# Mutating a nanobody against a bacterial ferredoxin

The target was a bacterial ferredoxin, from a family of small electron-carrying proteins. The binding site spanned loops, short helices and a strand, mixing nonpolar side chains with charged ones.

Target sequence: MARGQNEFTTDPKSKVKIKVINELCISAGTCIIKAPGTFDLDEAGIAYVKDGTWDDALDIIEAAKSCPTTAIIIEDMNGNQIWPAKKE

Starting nanobody: QVQLQESGGGLVQAGGSLRLSCAASGTTVSDNPTGWYRQAPGKEREFVAAINEVGSTEYADSVKGRFTISRDNAKNTVYLQMNSLKPEDTAVYYCAVIDWLTTYYEYEKYWGQGTQVTVSS

Computed backbone of the complex, before any changes:
């Protein structure tokens, strides 16, 4: 499994944790357009998190919001869910 | 119990239009990603369109510009407006929802029973 697939991964610069839910990914590529320094697609067309320096946290969150099946989960460094928004 | 009921299918001539509806109960379409998929005889089920919690949409390349997904939160219903229909669009169309459980790290995927769309040449 590639980085961030079905488990959280983190980058000190962006100060967020990222998880891709492989089952929900439809290979739309919107996250790569929004955050190309952070996301790419593996050979099966499933999003993963690249090595190296990620985009800024706001760009990463916007990339996650662009996924129409909500396959990308974002937390802060304390484990609080940023995206999808917590239901109240 | 989550239930999805599709409606609006039927027989239509090529170039025509149909609007499919997916009425949801036991889940909320504004809080959960919802989508349309289709399966033609002898083929695998394929993605058609999806809409997420913030209204972000995406379409399969084969339907872009012709199909539009939308929702009516008050009616708890998701729609697929299908214009410029082609014989290749003939399939059973299924609504699906990703229903987030209380933890947001767990979810259930639910499917409707499907509605037949037949496009004659």
């Amino acid at each position: 499994m590639a980085r961030g697939q079905n488990e959280f991964t983190t980058d000190p610069k962006s100060k967020v944790k990222i998880k891709v839910i492989n089952e929900l990914c439809i290979s739309a590529g919107t996250c790569i357009i929004k955050a190309p320094g952070t996301f790419d697609l593996d050979e099966a067309g499933i999003a993963y998190v690249k090595d190296g320096t990620w985009d800024d946290a706001l760009d990463i969150i916007e990339a996650a919001k662009s996924c129409p099946t909500t396959a990308i989960i974002i937390e802060d460094m304390n484990g609080n869910q940023i995206w999808p928004a917590k239901k109240e | 119990q989550v239930q999805l009921q599709e409606s609006g299918g039927g027989l239509v001539q090529a170039g025509g239009s149909l609007r499919l509806s997916c009425a949801a109960s036991g889940t909320t379409v504004s809080d959960n990603p919802t989508g349309w998929y289709r399966q033609a005889p002898g083929k695998e089920r394929e993605f058609v369109a999806a809409i997420n919690e913030v209204g972000s949409t995406e379409y399969a390349d084969s339907v872009k510009g012709r199909f539009t997904i939308s929702r009516d939160n008050a009616k708890n219903t998701v729609y697929l407006q299908m214009n410029s229909l082609k014989p290749e669009d003939t399939a059973v169309y299924y609504c699906a929802v990703i229903d987030w459980l209380t933890t947001y790290y767990e979810y259930e995927k639910y499917w409707g029973q499907g509605t037949q769309v037949t496009v004659s040449s």

Numbering runs sequentially along each chain, without an antibody scheme. Binding was never measured: every structure and outcome here was computed.

At the start, the nanobody's CDR2 loop lay along target residues K65 to T70, while CDR1 reached T69 and K87. In CDR3, W100 rested against target I21, T70, I73 and P84, and Y107 against I21, E23 and L24. Each step mutated the incumbent, the best design up to that point.

## Step 1: D31->S, N32->K, A50->D

With D31->S and N32->K in CDR1 and A50->D in CDR2, predicted affinity fell sharply. The variant could not be placed reliably on the target, and the starting design remained the incumbent. N32 had hydrogen-bonded to target K87, which D31 grazed, and A50 had rested on target P68. A lysine beside a lysine, or a carboxylate against a proline ring, could each have been costly.

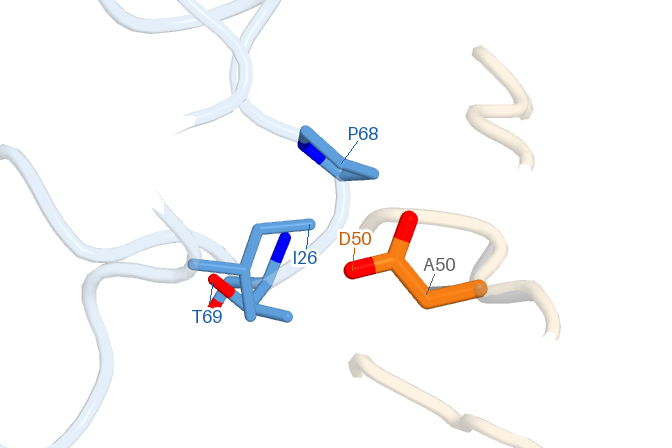
A50->D near target I26, P68 and T69, overlaid on the earlier pose, with the old side chain gray, the new one orange and target residues blue. Throughout, dashed lines are the polar contacts of just the one model drawn; the description keeps to bonds found in a majority of the models.

## Step 2: T102->S, Y104->R, Y105->W

The CDR3 mutations T102->S, Y104->R and Y105->W raised predicted affinity and were carried forward. R104 gave up the tyrosine's contacts with target Q81, K86 and K87 for a salt bridge to E75, despite lying near the positive K17. W105 kept a hydrogen bond to target E75 and packing on F8, while its larger ring also reached I73, Q81, W83 and P84. Position 102 had no stable contact either way. Charge pairing and wider burial probably helped, though their shares were not separated.

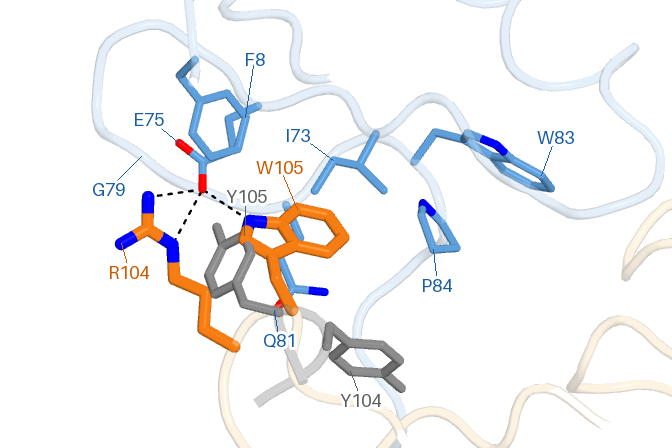
Y105->W and Y104->R among target F8, I73, E75, Q81, W83 and P84.

## Step 3: V54->L, R104->F, Y107->Q

Combining V54->L, R104->F and Y107->Q brought a large fall in predicted affinity, with no dependable model of the complex. Phenylalanine could not replace the salt bridge to target E75, and glutamine lacked the ring that had covered I21 and L24. Leucine may also have fitted poorly where V54 met target K65 and W83.

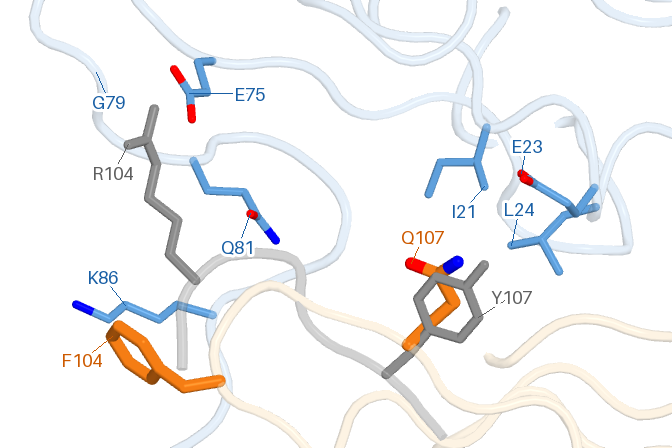
Y107->Q and R104->F with target I21, E23, L24 and E75.

## Step 4: P33->D, N52->Q

After P33->D and N52->Q, predicted affinity fell steeply and the binding mode became uncertain. P33 had lain against target T69. N52 had hydrogen-bonded to the target backbone at K65 and C67. Such bonds demand precise reach, so even one extra methylene may have misplaced the amide.

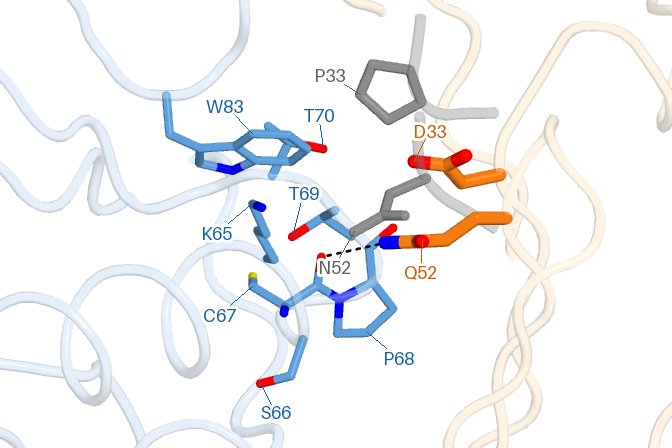
N52->Q and P33->D beside target K65, C67, P68 and T69.

## Step 5: T34->S, E53->D, S56->D

T34->S, E53->D and S56->D lowered predicted affinity greatly, leaving no trustworthy pose. T34 had made no lasting contact, but E53 had hydrogen-bonded to target T70, and S56 to the backbone of K65. Aspartate may have been too short at 53, and at 56 it could not donate a hydrogen bond as serine can.

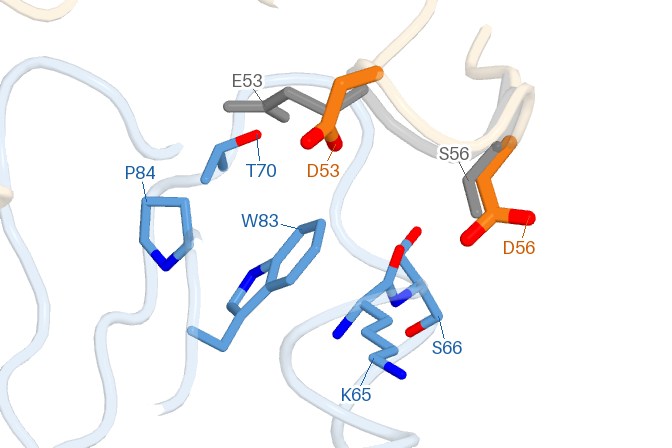
E53->D and S56->D, overlaid on the earlier pose, near target K65, S66, T70 and W83.

## Step 6: N52->P, E58->D, Y107->F

Predicted affinity fell heavily with N52->P, E58->D and Y107->F, and the complex could not be modelled with confidence. Proline lacked the amide with which N52 had gripped the target backbone, and phenylalanine the hydroxyl for target E23. Aspartate shortened a side chain that had touched target I26, A28 and P68. Any of these could have contributed.

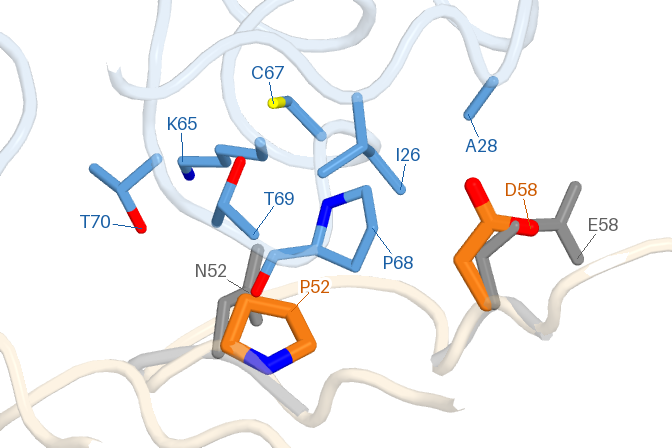
N52->P and E58->D, overlaid on the earlier pose, with target I26, A28, K65, C67 and P68.

## Step 7: E53->Q, E58->Y

With E53->Q and E58->Y in CDR2, predicted affinity rose, giving a new incumbent. Q53 retained the hydrogen bond to target T70 and packing on W83, while Y58 touched the same I26, A28 and P68 as before. Neither glutamate had formed a salt bridge, so neutral replacements plausibly cost less to bury. Elsewhere, I98 gained target T69 and W105 gained I74, while D99 lost a salt bridge to K87.

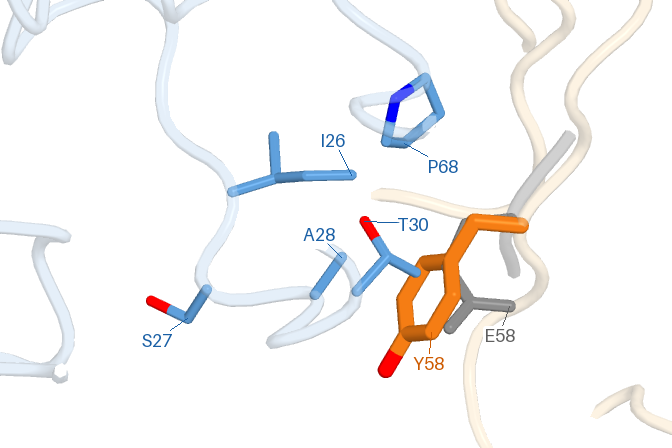
E58->Y against target I26, A28 and P68.

## Step 8: N32->D, S56->I, L101->W

The set N32->D, S56->I and L101->W lowered predicted affinity. D32 and D99 both formed salt bridges to target K87, but I56 lost serine's hydrogen bond to the K65 backbone, and W101 found no steady partner. W100 also shifted from target I21 to L24. The added charge pairs apparently did not repay the losses.

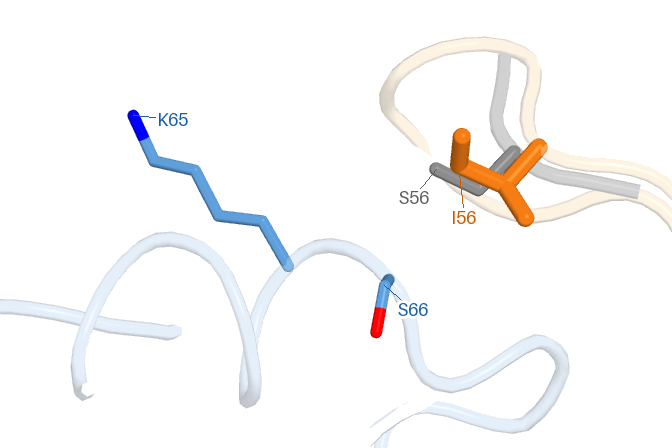
S56->I next to target K65 and S66.

## Step 9: S102->M, W105->F

S102->M with W105->F produced a large fall in predicted affinity. Like serine, M102 only brushed target K86 and K87. F105 lost contact with target I74 and W83 and, lacking the indole NH, the hydrogen bond to E75. The smaller ring was the likelier cause.

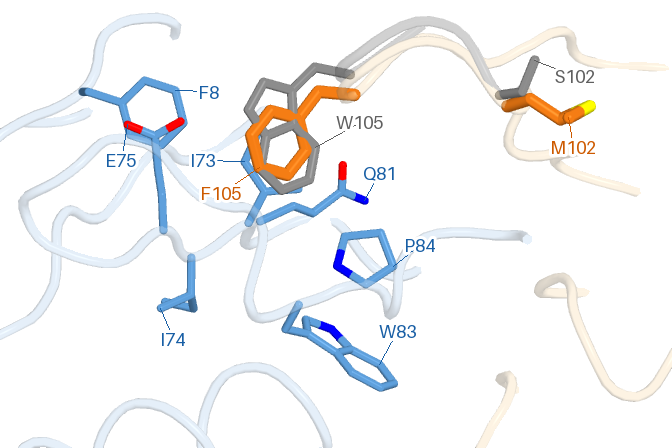
W105->F and S102->M with target F8, I74, E75 and W83.

## Step 10: S56->K, Y107->F

Predicted affinity fell with S56->K and Y107->F. K56 lost the bond to the target's K65 backbone and brought a positive charge near K34. F107 preserved the packing on target I21, E23 and L24, but not the hydrogen bond to E23. Either lost bond, or the repulsion, might account for the result.

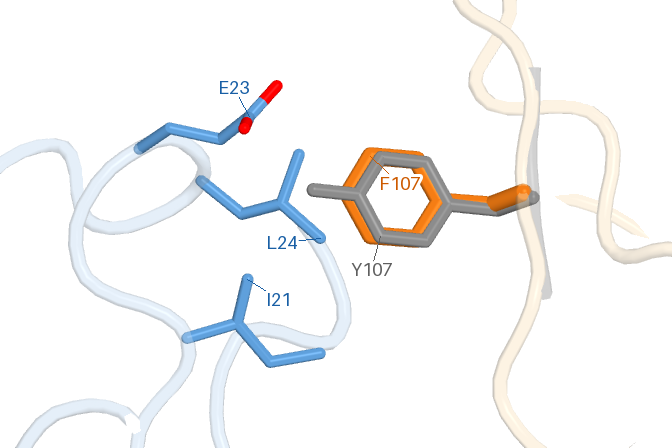
Y107->F beside target I21, E23 and L24.

## Step 11: Y58->D, S102->T, W105->Y

Under Y58->D, S102->T and W105->Y, predicted affinity fell a long way. D58 no longer reached target I26 and returned a charge to a nonpolar patch, while T102 stayed peripheral. Y105 kept the hydrogen bond to target E75 but lost I74, W83 and P84, suggesting that tryptophan's breadth mattered beyond that bond.

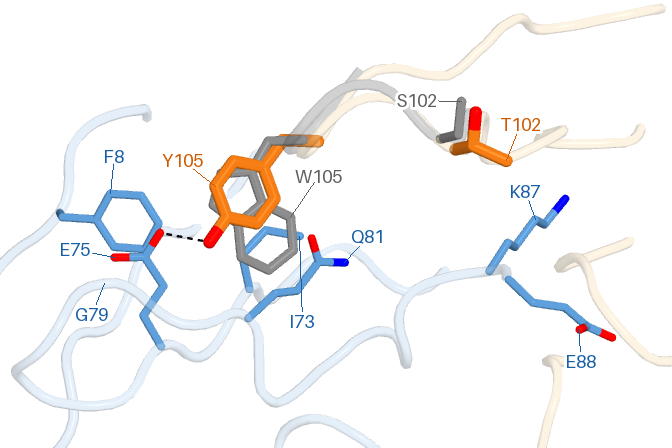
W105->Y and S102->T with target F8, I73, E75 and K87.

## Step 12: T57->L, Y58->F

The neighbouring mutations T57->L and Y58->F lowered predicted affinity. Position 57 still only skimmed target P68, and F58 covered I26, A28 and P68 as tyrosine had. The contacts did not explain the fall.

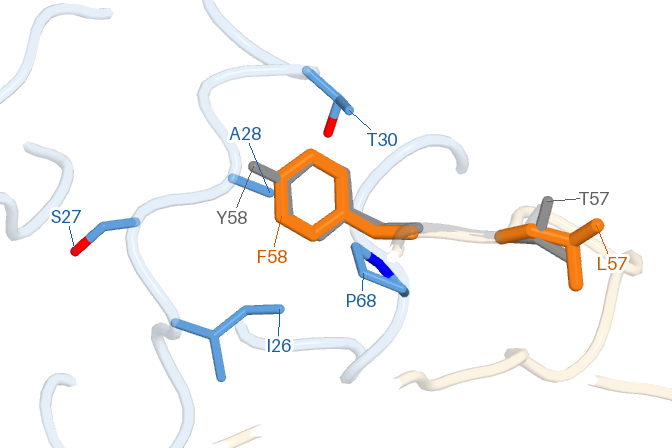
Y58->F and T57->L near target I26, A28 and P68.

## Step 13: I51->S, D99->N, L101->T

Predicted affinity rose with I51->S, D99->N and L101->T, and this variant became the incumbent. All were marginal positions: S51 grazed target P68, T101 grazed K87, and N99 had no consistent contact. Y58 even lost target I26. The contacts offered no explanation, though an effect on loop shape was possible.

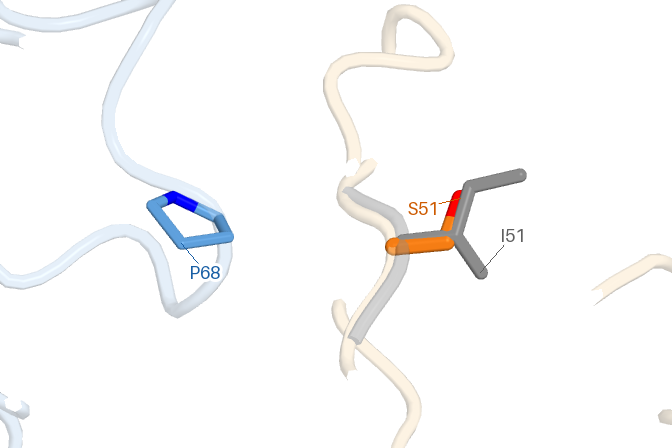
I51->S near target P68.

## Step 14: V54->K, Y58->F

V54->K and Y58->F sent predicted affinity far down, and no reliable pose emerged. Lysine placed a long, positive side chain where valine had nestled against target K65 and W83, while position 58 lost its hydroxyl near A28 and P68. Together with step 3, this hinted that position 54 suited a compact residue.

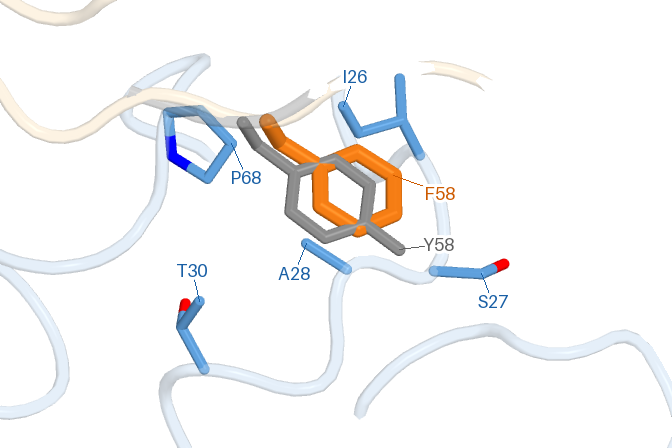
Y58->F with target I26, A28, T30 and P68.

## Step 15: S51->I, Q53->E, R104->Y

Restoring the starting residues through S51->I, Q53->E and R104->Y caused a steep fall in predicted affinity. Contacts at 51 and 53 were unchanged, but Y104 lost arginine's salt bridge to target E75 and its hydrogen bond to the G79 backbone. W100, W105 and Y107 also shed contacts, so R104 may have helped to seat CDR3.

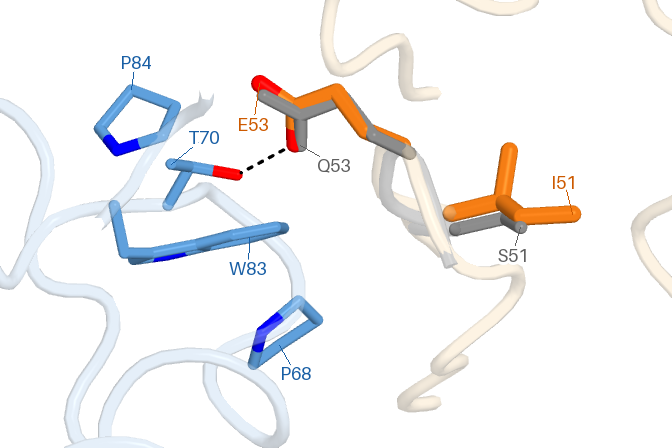
Q53->E and S51->I beside target P68, T70 and W83.

## Step 16: S56->E, Y58->F, R104->H

With S56->E, Y58->F and R104->H, predicted affinity fell markedly. E56 formed a salt bridge with target K34 but left K65 and S66, and F58 moved from A28 to T30. H104 traded target E75 and G79 for packing on Q81. A50, N52 and Q53 lost contacts too, suggesting a displacement of CDR2 that new hydrogen bonds from CDR3 did not offset.

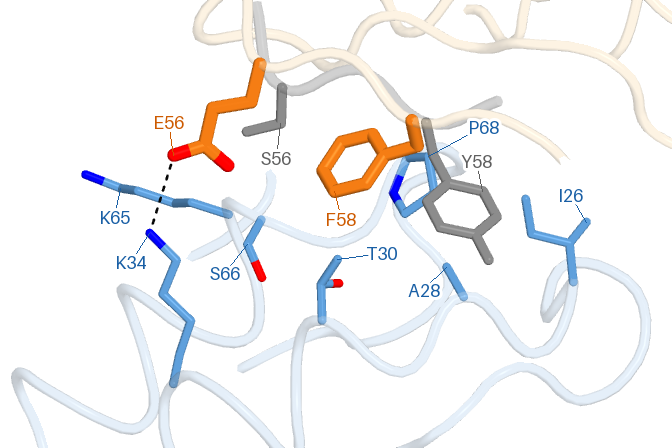
Y58->F and S56->E among target A28, T30, K34, K65, S66 and P68.

## Step 17: Y58->W, I98->L, S102->M

Y58->W, I98->L and S102->M gave a large fall in predicted affinity, without a credible pose. Tryptophan may have been too bulky over target A28 and P68, or leucine's different branching may have disturbed the fit of I98 against L24 and T69. S102 had only brushed target K87.

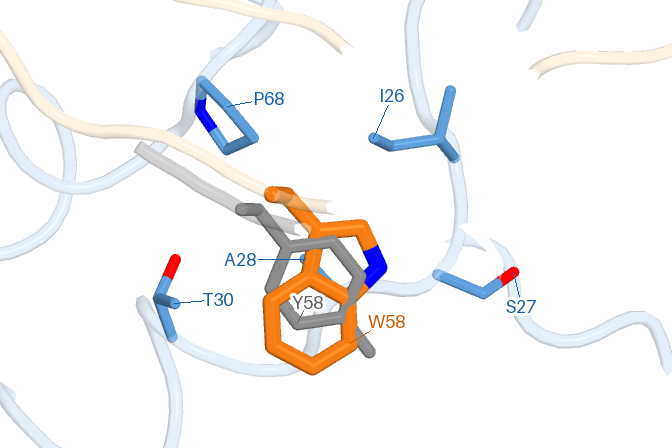
Y58->W near target I26, A28, T30 and P68.

## The resulting design

The best design was the incumbent from step 13, carrying I51->S, E53->Q, E58->Y, D99->N, L101->T, T102->S, Y104->R and Y105->W. Its predicted affinity was far above that of the start, and its interface was modelled with confidence.

Final nanobody: QVQLQESGGGLVQAGGSLRLSCAASGTTVSDNPTGWYRQAPGKEREFVAASNQVGSTYYADSVKGRFTISRDNAKNTVYLQMNSLKPEDTAVYYCAVINWTSTRWEYEKYWGQGTQVTVSS

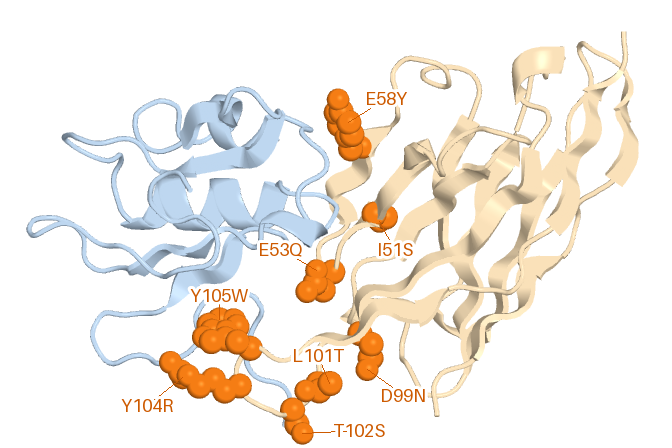
The final complex, with the target pale blue, the nanobody pale orange and side chains that differ from the start as orange spheres.

## What this target wants from a binder

Mutations always came in groups, so preferences at single positions are inferences. In CDR3, the predictions favored arginine at 104 to pair with target E75, and tryptophan at 105 to bond to E75 while covering F8, I73, I74, W83 and P84. Y107 supplied a ring for target I21 and L24 and a hydroxyl for E23. W100 and framework F47 also packed on the target but were never varied.

In CDR2, the predictions favored N52 and S56 as small hydrogen-bond donors to the target backbone, a compact V54 against K65 and W83, a neutral Q53 at T70, and Y58 over A28 and P68.

The predictions argued against smaller rings at 105, aromatics at 104, charges against target P68, and dropping the hydroxyls at 56, 58 or 107. New salt bridges to target K34 or K87 appeared only in variants with lower predicted affinity, and seemed a poor exchange for close packing and well-placed hydrogen bonds.